The target is a DinB family protein from Cryobacterium.

Target sequence: MMHSQRDLLLGLHAEIEGKRRQLLALDPSEFWSSKSQRAYSGCVADIVQHLDVVLHYLHEALASVRSQIYLEEELCPA

Starting binder, an 84-residue minibinder: NEELLRYFKKIIKPLPALPDSMGGFIKEVEKELKEKEKSKGKSKKGRKEVLKMLLHPMEFAEILIEIREIFFKRIDELIEESKR

Predicted structure:
């Protein structure tokens, strides 16, 4: 059960981190007005901030799951 | 597991909202595209510029759609797994 939760959290962390990188790599077009470029940058910054909050809690949840797996394997070695 | 459920609740809380600034950005892009199409869309150079302006919003929208799909699908899977 804990291994399934770890694998799901790892997958989610990787997918969110990948999308965060994609967002930051996508620059606003030089053909846009300064107003549109500022609106885009503000929107990206807001989304990245939300993703960073998610990544933070995923990291803490992963640390908790990994600690529980470690304790279970120490108490019940095959 | 109570600790994992607490983390899931903290992860879920910020996820479903796209920022209000996304709506503002979409409106500015639509306004600017319409203005460019009216003034420059009839020439080859103007049409090329309008097409290039579309590439960034389309890629941006695809990334946002994928992010929402990840949130709704993966978070639901994590919630179900935590209940076992």
């Amino acid at each position: 059960m804990m291994h399934s939760q770890r694998d799901l959290l790892l997958g989610l962390h990787a997918e969110i981190e990948g999308k965060r990188r994609q967002l930051l790599a996508l620059d606003p077009s030089e053909f846009w007005s300064s107003k549109s470029q500022r609106a885009y940058s503000g929107c990206v910054a807001d989304i990245v901030q939300h993703l960073d909050v998610v990544l933070h809690y995923l990291h803490e949840a992963l640390a908790s799951v990994r600690s529980q797996i470690y304790l279970e394997e120490e108490l019940c070695p095959a | 597991n109570e600790e994992l459920l607490r983390y899931f609740k903290k992860i879920i809380k910020p996820l479903p909202a796209l920022p209000d600034s996304m709506g503002g950005f979409i409106k500015e892009v639509e306004k600017e595209l319409k203005e460019k199409e009216k003034s420059k869309g009839k020439s080859k150079k103007g049409r090329k510029e309008v097409l290039k302006m579309l590439l960034h919003p389309m890629e941006f929208a695809e990334i946002l759609i994928e992010i929402r799909e990840i949130f709704f699908k993966r978070i639901d899977e994590l919630i179900e797994e935590s209940k076992r």

All structures and binding outcomes described here come from computation, not from experiment.

The first variant makes the binder changes N1Y+Y7L. In the starting design, N1 lies in a loop and hydrogen-bonds to target Q68, while Y7, on the first helix, rests against target E60 and A61. Compared with this parent, N1Y+Y7L is predicted to bind more weakly. The complex cannot be modelled reliably, so the new contacts are unknown and neither change can be singled out. The starting design remains the parent.

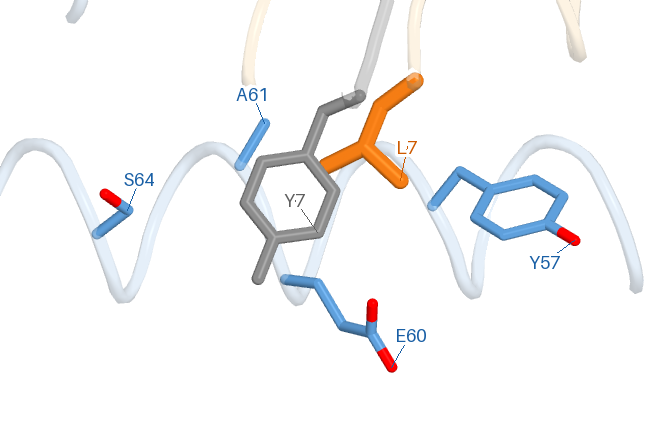
Close-up of Y7L near target Y57, E60, A61 and S64, with the old side chain in gray, the new one in orange and target residues in blue. Dashes in these pictures mark polar contacts in a single prediction; the text counts only contacts that most of the models share.

N1K+Y7V+F25M+I63Y alters the same two positions, along with F25, which lies against target A39 and Y40, and I63, which meets target Q22 and L23 from the second helix. Modelled with the target, this variant is seemingly a weaker binder and is set aside. Again there is no dependable structure. Losing the ring at 25 or adding bulk at 63 could disturb the packing, but the changes at 1 and 7 may also matter.

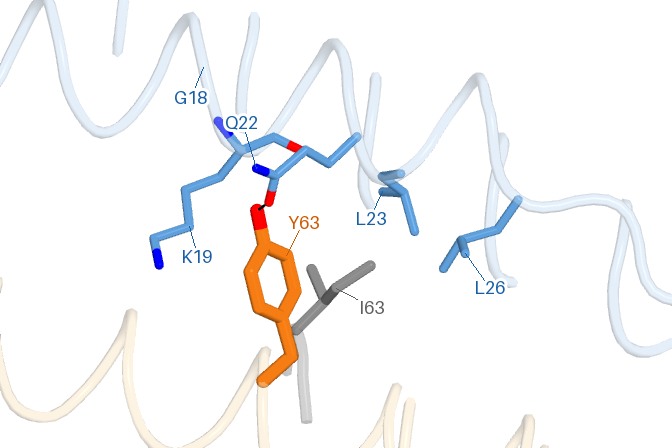
Close-up of I63Y with target K19, Q22, L23 and L26.

The binder is next altered by P19R, replacing a first-helix proline that contacts target D46 and I47. Its predicted grip stays much as it was, and the parent is retained. The arginine finds no lasting partner, despite the acidic residue that the proline touched. Binder E49 also leaves target F31, and binder E81 loses its backbone hydrogen bond to target Q5. These contacts, like the proline's, appear dispensable.

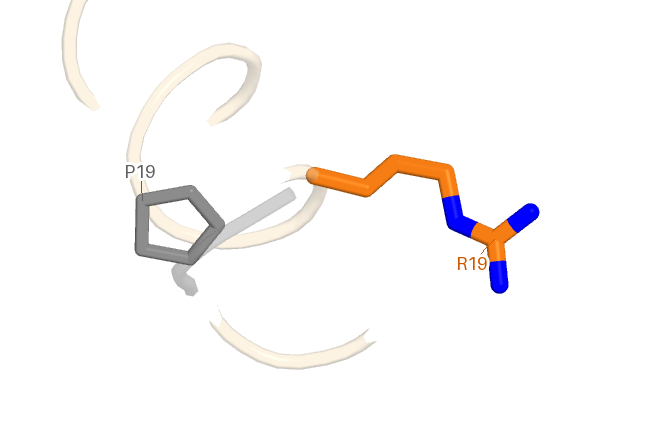
Close-up of P19R, with the old binder laid onto the new pose and no target residue near enough to be drawn.

P14E+E32D involves two first-helix positions. P14 touches target V53, while E32 lies against target W32 and S33 and hydrogen-bonds to S33 and S36. The binder ends up, by prediction, binding about as well as before, and neither change is adopted here. E14 hydrogen-bonds to target H50 and contacts V53 and V54. The shorter D32 preserves the serine hydrogen bonds but no longer reaches target W32. Gains elsewhere, such as binder F8 against target L9, may be offset by losses, such as binder F71 against target L51.

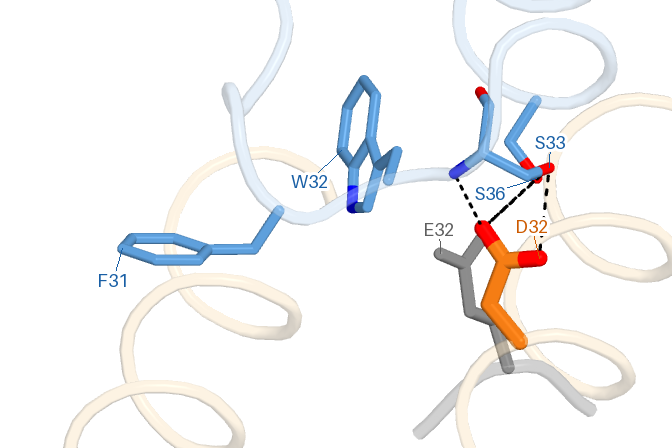
Close-up of E32D with target F31, W32, S33 and S36.

H56G+L78I falls on the second helix. H56 hydrogen-bonds to the backbone of target D27 and touches P28 and S29 in the same loop, and L78 sits against target L8 and L9. In the prediction the pair is a wash, so the parent stands. G56 only grazes target L26 and W32, I78 keeps the contact with target L8, and binder M53 gains a backbone hydrogen bond to target W32. The histidine's hold on the loop seems not to be essential.

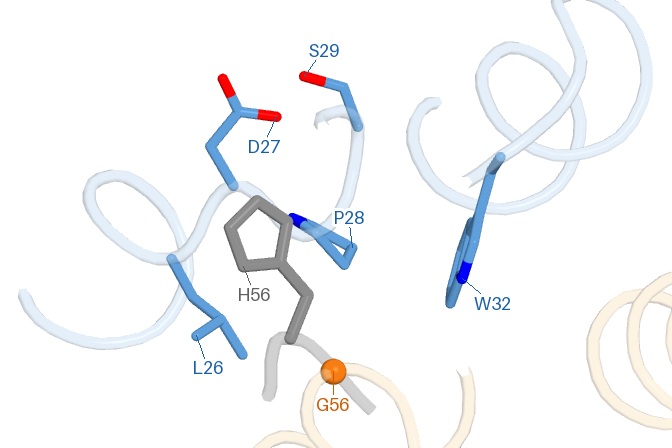
Close-up of H56G with target L26, D27, P28, S29 and W32.

E28M+H56Q+I70T+L78K revisits those two positions. It also replaces E28, which forms a salt bridge with target K35, and I70, which contacts target E15, I16 and K19. Predicted affinity stands below that of the parent, and the variant is dropped. No trustworthy structure emerges. Placing a lysine against the target's leucines, making position 70 polar and removing the salt bridge are all plausible costs that cannot be separated.

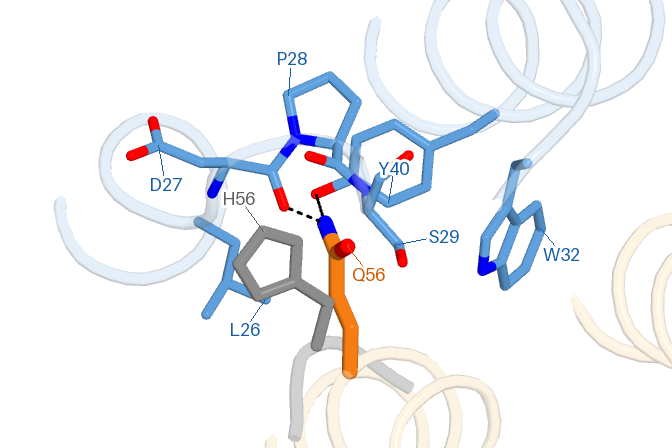
Close-up of H56Q with target L26, D27, P28, S29, W32 and Y40.

E66Y replaces a second-helix glutamate that lies along target K19 and forms a salt bridge with it. Against the parent, computed binding is weaker, and E66 stays. The tyrosine's position is uncertain because the complex is not modelled with confidence. Since this is a lone change, loss of the negative charge facing the lysine is a reasonable explanation, although the ring's bulk could contribute.

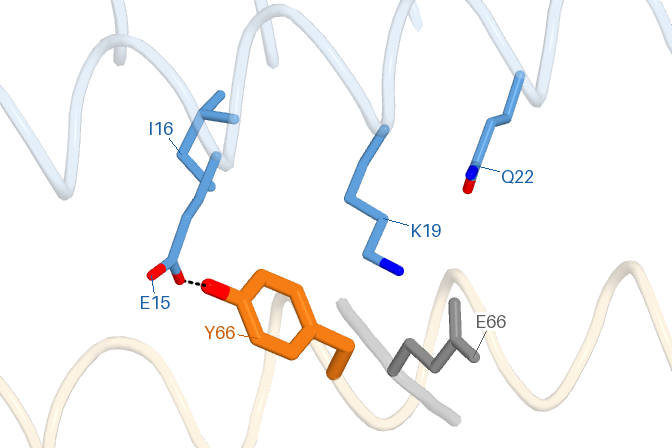
Close-up of E66Y with target E15, I16, K19 and Q22.

P16E+H56G again removes the histidine that holds target D27, P28 and S29, this time together with a first-helix proline that has no regular target contact. The modelled variant is seemingly a stronger binder and becomes the parent. E16 has no regular partner either, and G56 only brushes target W32. Binder F8, P14 and L18 gain contacts with target L9, V54 and H50, respectively, while binder I70 and F71 lose some packing. Proline lacks the backbone hydrogen-bond donor that a helix uses, so replacing it may let the first helix settle differently, but neither change is tested alone.

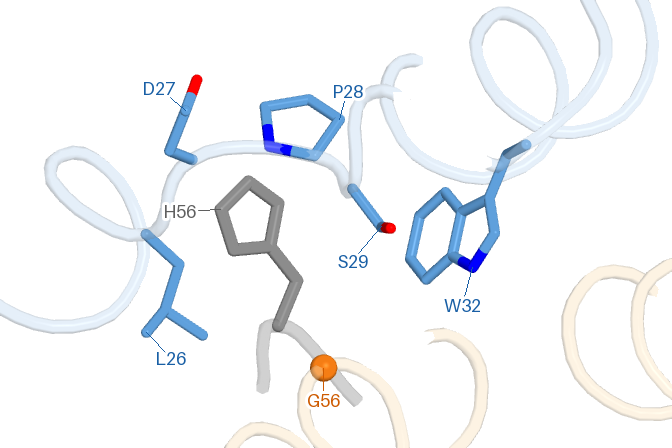
Close-up of H56G with target L26, D27, P28, S29 and W32.

The binder is then altered by I11L+I63T+R74E+S82T. I11 nestles against target V54, Y57 and L58, and I63 against target K19, Q22, L23 and L26. R74 touches target L12 and forms a salt bridge with E15, while S82 just reaches target Q5. The predicted grip is greatly loosened, and the changes are discarded. No reliable structure is available. R74E would turn attraction to target E15 into repulsion, and I63T would shrink a well-packed hydrophobic side chain, though neither can be assigned the loss.

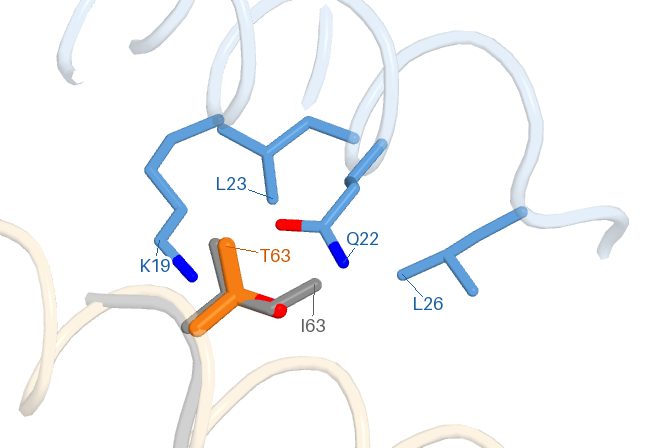
Close-up of I63T with target K19, Q22, L23 and L26.

As for L18M, which replaces a first-helix leucine lying against target I47 and H50, the binder is expected to end up binding better. Methionine keeps both contacts and also reaches target L51. Its longer, unbranched side chain probably fills this largely hydrophobic patch more completely. The change is carried forward.

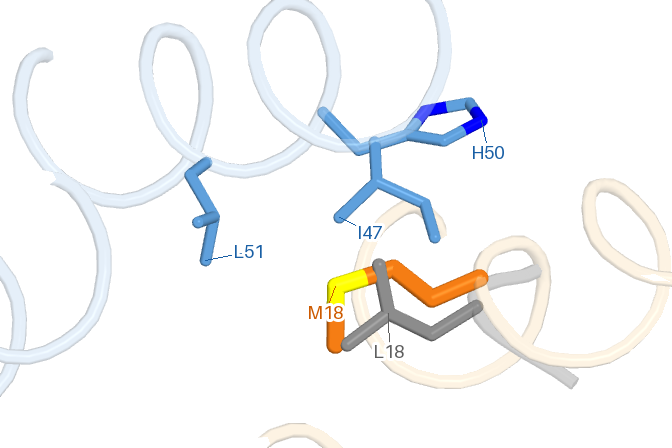
Close-up of L18M with target I47, H50 and L51.

E66A returns to the glutamate paired with target K19. The prediction makes it a setback, and the parent is unchanged. Alanine scarcely reaches the lysine and cannot form a salt bridge. With both a large and a small neutral residue faring worse here, the missing charge pair is a likelier explanation than crowding.

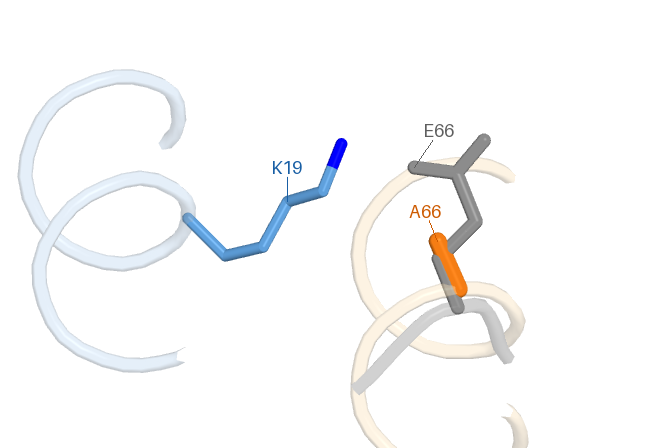
Close-up of E66A with target K19.

I63D+E81L replaces the isoleucine that contacts target K19, Q22 and L23, and a glutamate near the end of the second helix that hydrogen-bonds to target S4. Computed affinity stands far below that of the parent, which is kept. D63 forms a salt bridge with target K19 but gives up the packing on Q22 and L23, and L81 touches target Q5 without the hydrogen bond. A new charge pair seemingly cannot make up for what is lost, although the damage could come from either position.

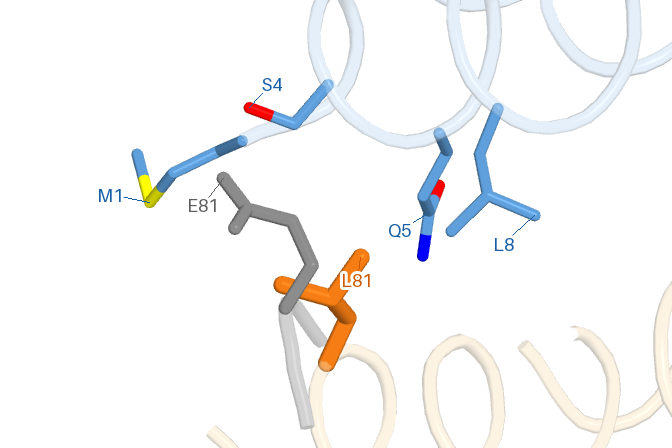
Close-up of E81L with target M1, S4, Q5 and L8.

M18K replaces the methionine seated against target I47, H50 and L51. Relative to the parent, predicted binding is much weaker, so M18 is retained. The lysine makes no persistent target contact, and the neighbors rearrange: binder P19 moves onto target I47 and H50, while binder F25 leaves target C43. Lysine is long and flexible like methionine, which suggests that this patch needs a nonpolar side chain as well as reach.

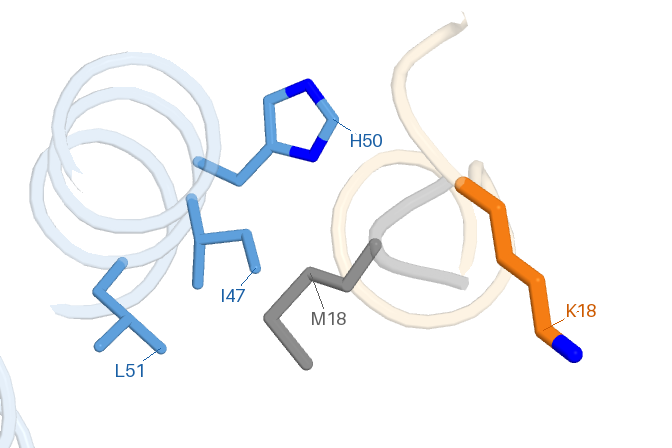
Close-up of M18K with target I47, H50 and L51.

P14E+L78I combines two changes seen earlier in separate variants. In the current parent, P14 contacts target H50, V53 and V54, and L78 contacts target Q5, L8 and L9. The modelled variant appears to be a stronger binder and takes over as the parent. E14 hydrogen-bonds to target H50 while keeping both valine contacts, and I78 touches the same residues as the leucine did. The hydrogen bond is a plausible contributor, but it also formed in the neutral P14E+E32D variant, so any benefit may depend on the accompanying changes.

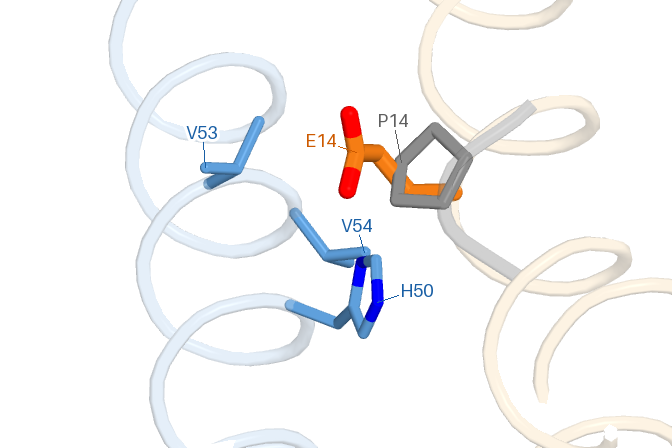
Close-up of P14E with target H50, V53 and V54.

The binder is next altered by E32Q+G56W+E66W+E81D. E32 hydrogen-bonds to target S33 and S36, G56 skims target W32, E66 pairs with target K19, and E81 touches target S4. The computed grip is sharply loosened, and none of the changes is kept. Q32 still bonds to target S36 but not to S33, and D81 makes only glancing contacts. W56 spreads over target L26, D27, P28 and W32, and W66 over target E15 and K19. This added packing probably cannot replace the lost polar interactions, in keeping with the other changes at 66, though no single cause is isolated.

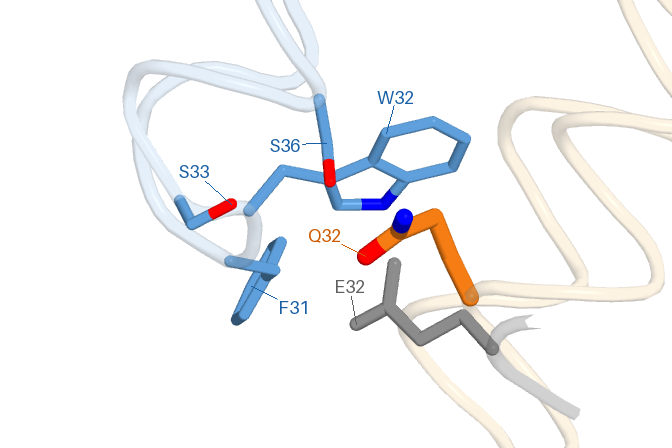
Close-up of E32Q with target F31, W32, S33 and S36.

With Y7N, which removes a ring lying against target Y57, E60 and A61, the binder is predicted to bind about as well as before. Asparagine still touches target Y57 and A61, suggesting that this position does not need an aromatic residue. Loss of the ring alone is therefore a doubtful explanation for the earlier Y7L and Y7V variants, both of which also changed N1. The parent keeps Y7.

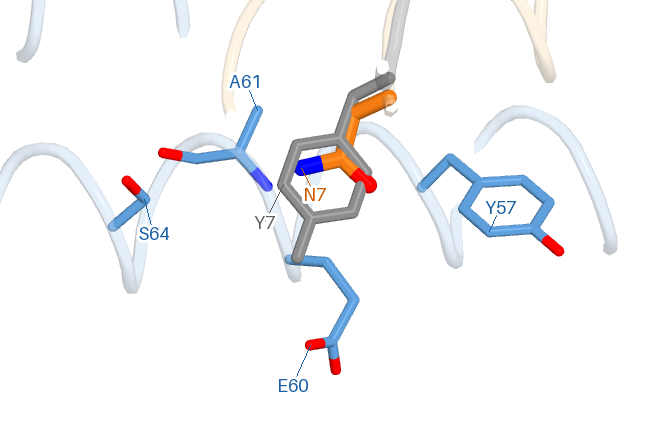
Close-up of Y7N with target Y57, E60, A61 and S64.

E3K+E32D+K52N+I70L spans both helices. E3 hydrogen-bonds to target S64, E32 hydrogen-bonds to target S33 and S36, K52 rests on target F31, and I70 contacts target E15 and K19. The set is a predicted improvement and becomes the parent. N52 adds a hydrogen bond to target S29 while staying on F31, and D32 preserves the serine bonds. K3 only grazes target S64, and L70 keeps just the contact with target E15. Binder E28 gains a backbone hydrogen bond to target S36, and binder V29 meets target W32. A closer fit around this target loop may explain the gain, but credit cannot go to any one change.

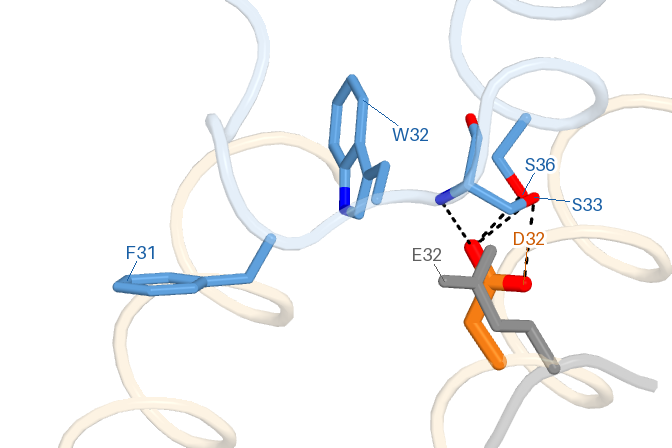
Close-up of E32D with target F31, W32, S33 and S36.

Y7N+L54K again replaces the tyrosine against target Y57, E60 and A61, together with a second-helix leucine that has no consistent target contact. Predicted affinity stands level with that of the parent, which is retained. N7 touches target Y57 and A61 as before, and K54 engages nothing steadily. Both positions appear to tolerate these polar residues.

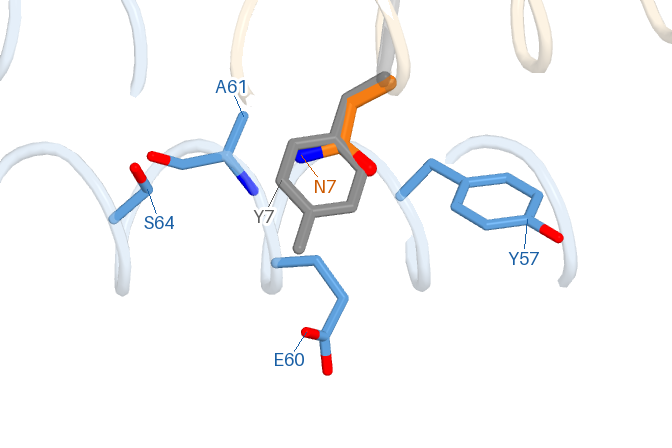
Close-up of Y7N with target Y57, E60, A61 and S64.

The best design overall carries E3K+P14E+P16E+L18M+E32D+K52N+H56G+I70L+L78I. It is predicted to bind far better than the starting design, and its interface is modelled with confidence.

Final binder: NEKLLRYFKKIIKELEAMPDSMGGFIKEVEKDLKEKEKSKGKSKKGRKEVLNMLLGPMEFAEILIEIRELFFKRIDEIIEESKR

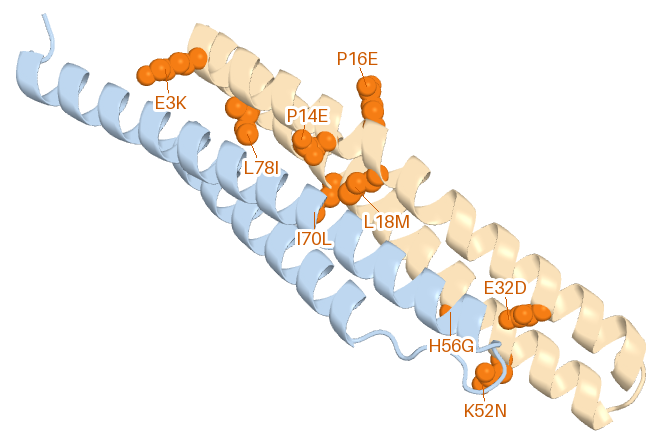
The whole final complex, with the target in pale blue, the binder in pale orange and the side chains that differ from the start as orange spheres.

The predictions favor a binder that lays hydrophobic side chains from both helices along this target and pairs its polar groups at specific points. The clearest evidence, from single changes, concerns binder positions 18 and 66. Position 18 favors a long nonpolar residue against target I47, H50 and L51, with methionine preferred to leucine and lysine strongly disfavored. Position 66 favors glutamate opposite target K19 over alanine or tyrosine.

Binder I11, F25, F60, I63, I67 and I78 supply much of the remaining modelled packing, although none is tested alone. The favored polar arrangement has E14 at target H50, an acidic residue at 32 facing target S33 and S36, N52 at target S29 and R74 at target E15. Position 7 tolerates asparagine, 19 arginine and 54 lysine, and 56 can do without a side chain. The predictions argue against putting charge into the hydrophobic patch at 18 or neutralizing 66. Less directly, they also argue against polar residues at 63, lysine at 78 and charge reversal at 74.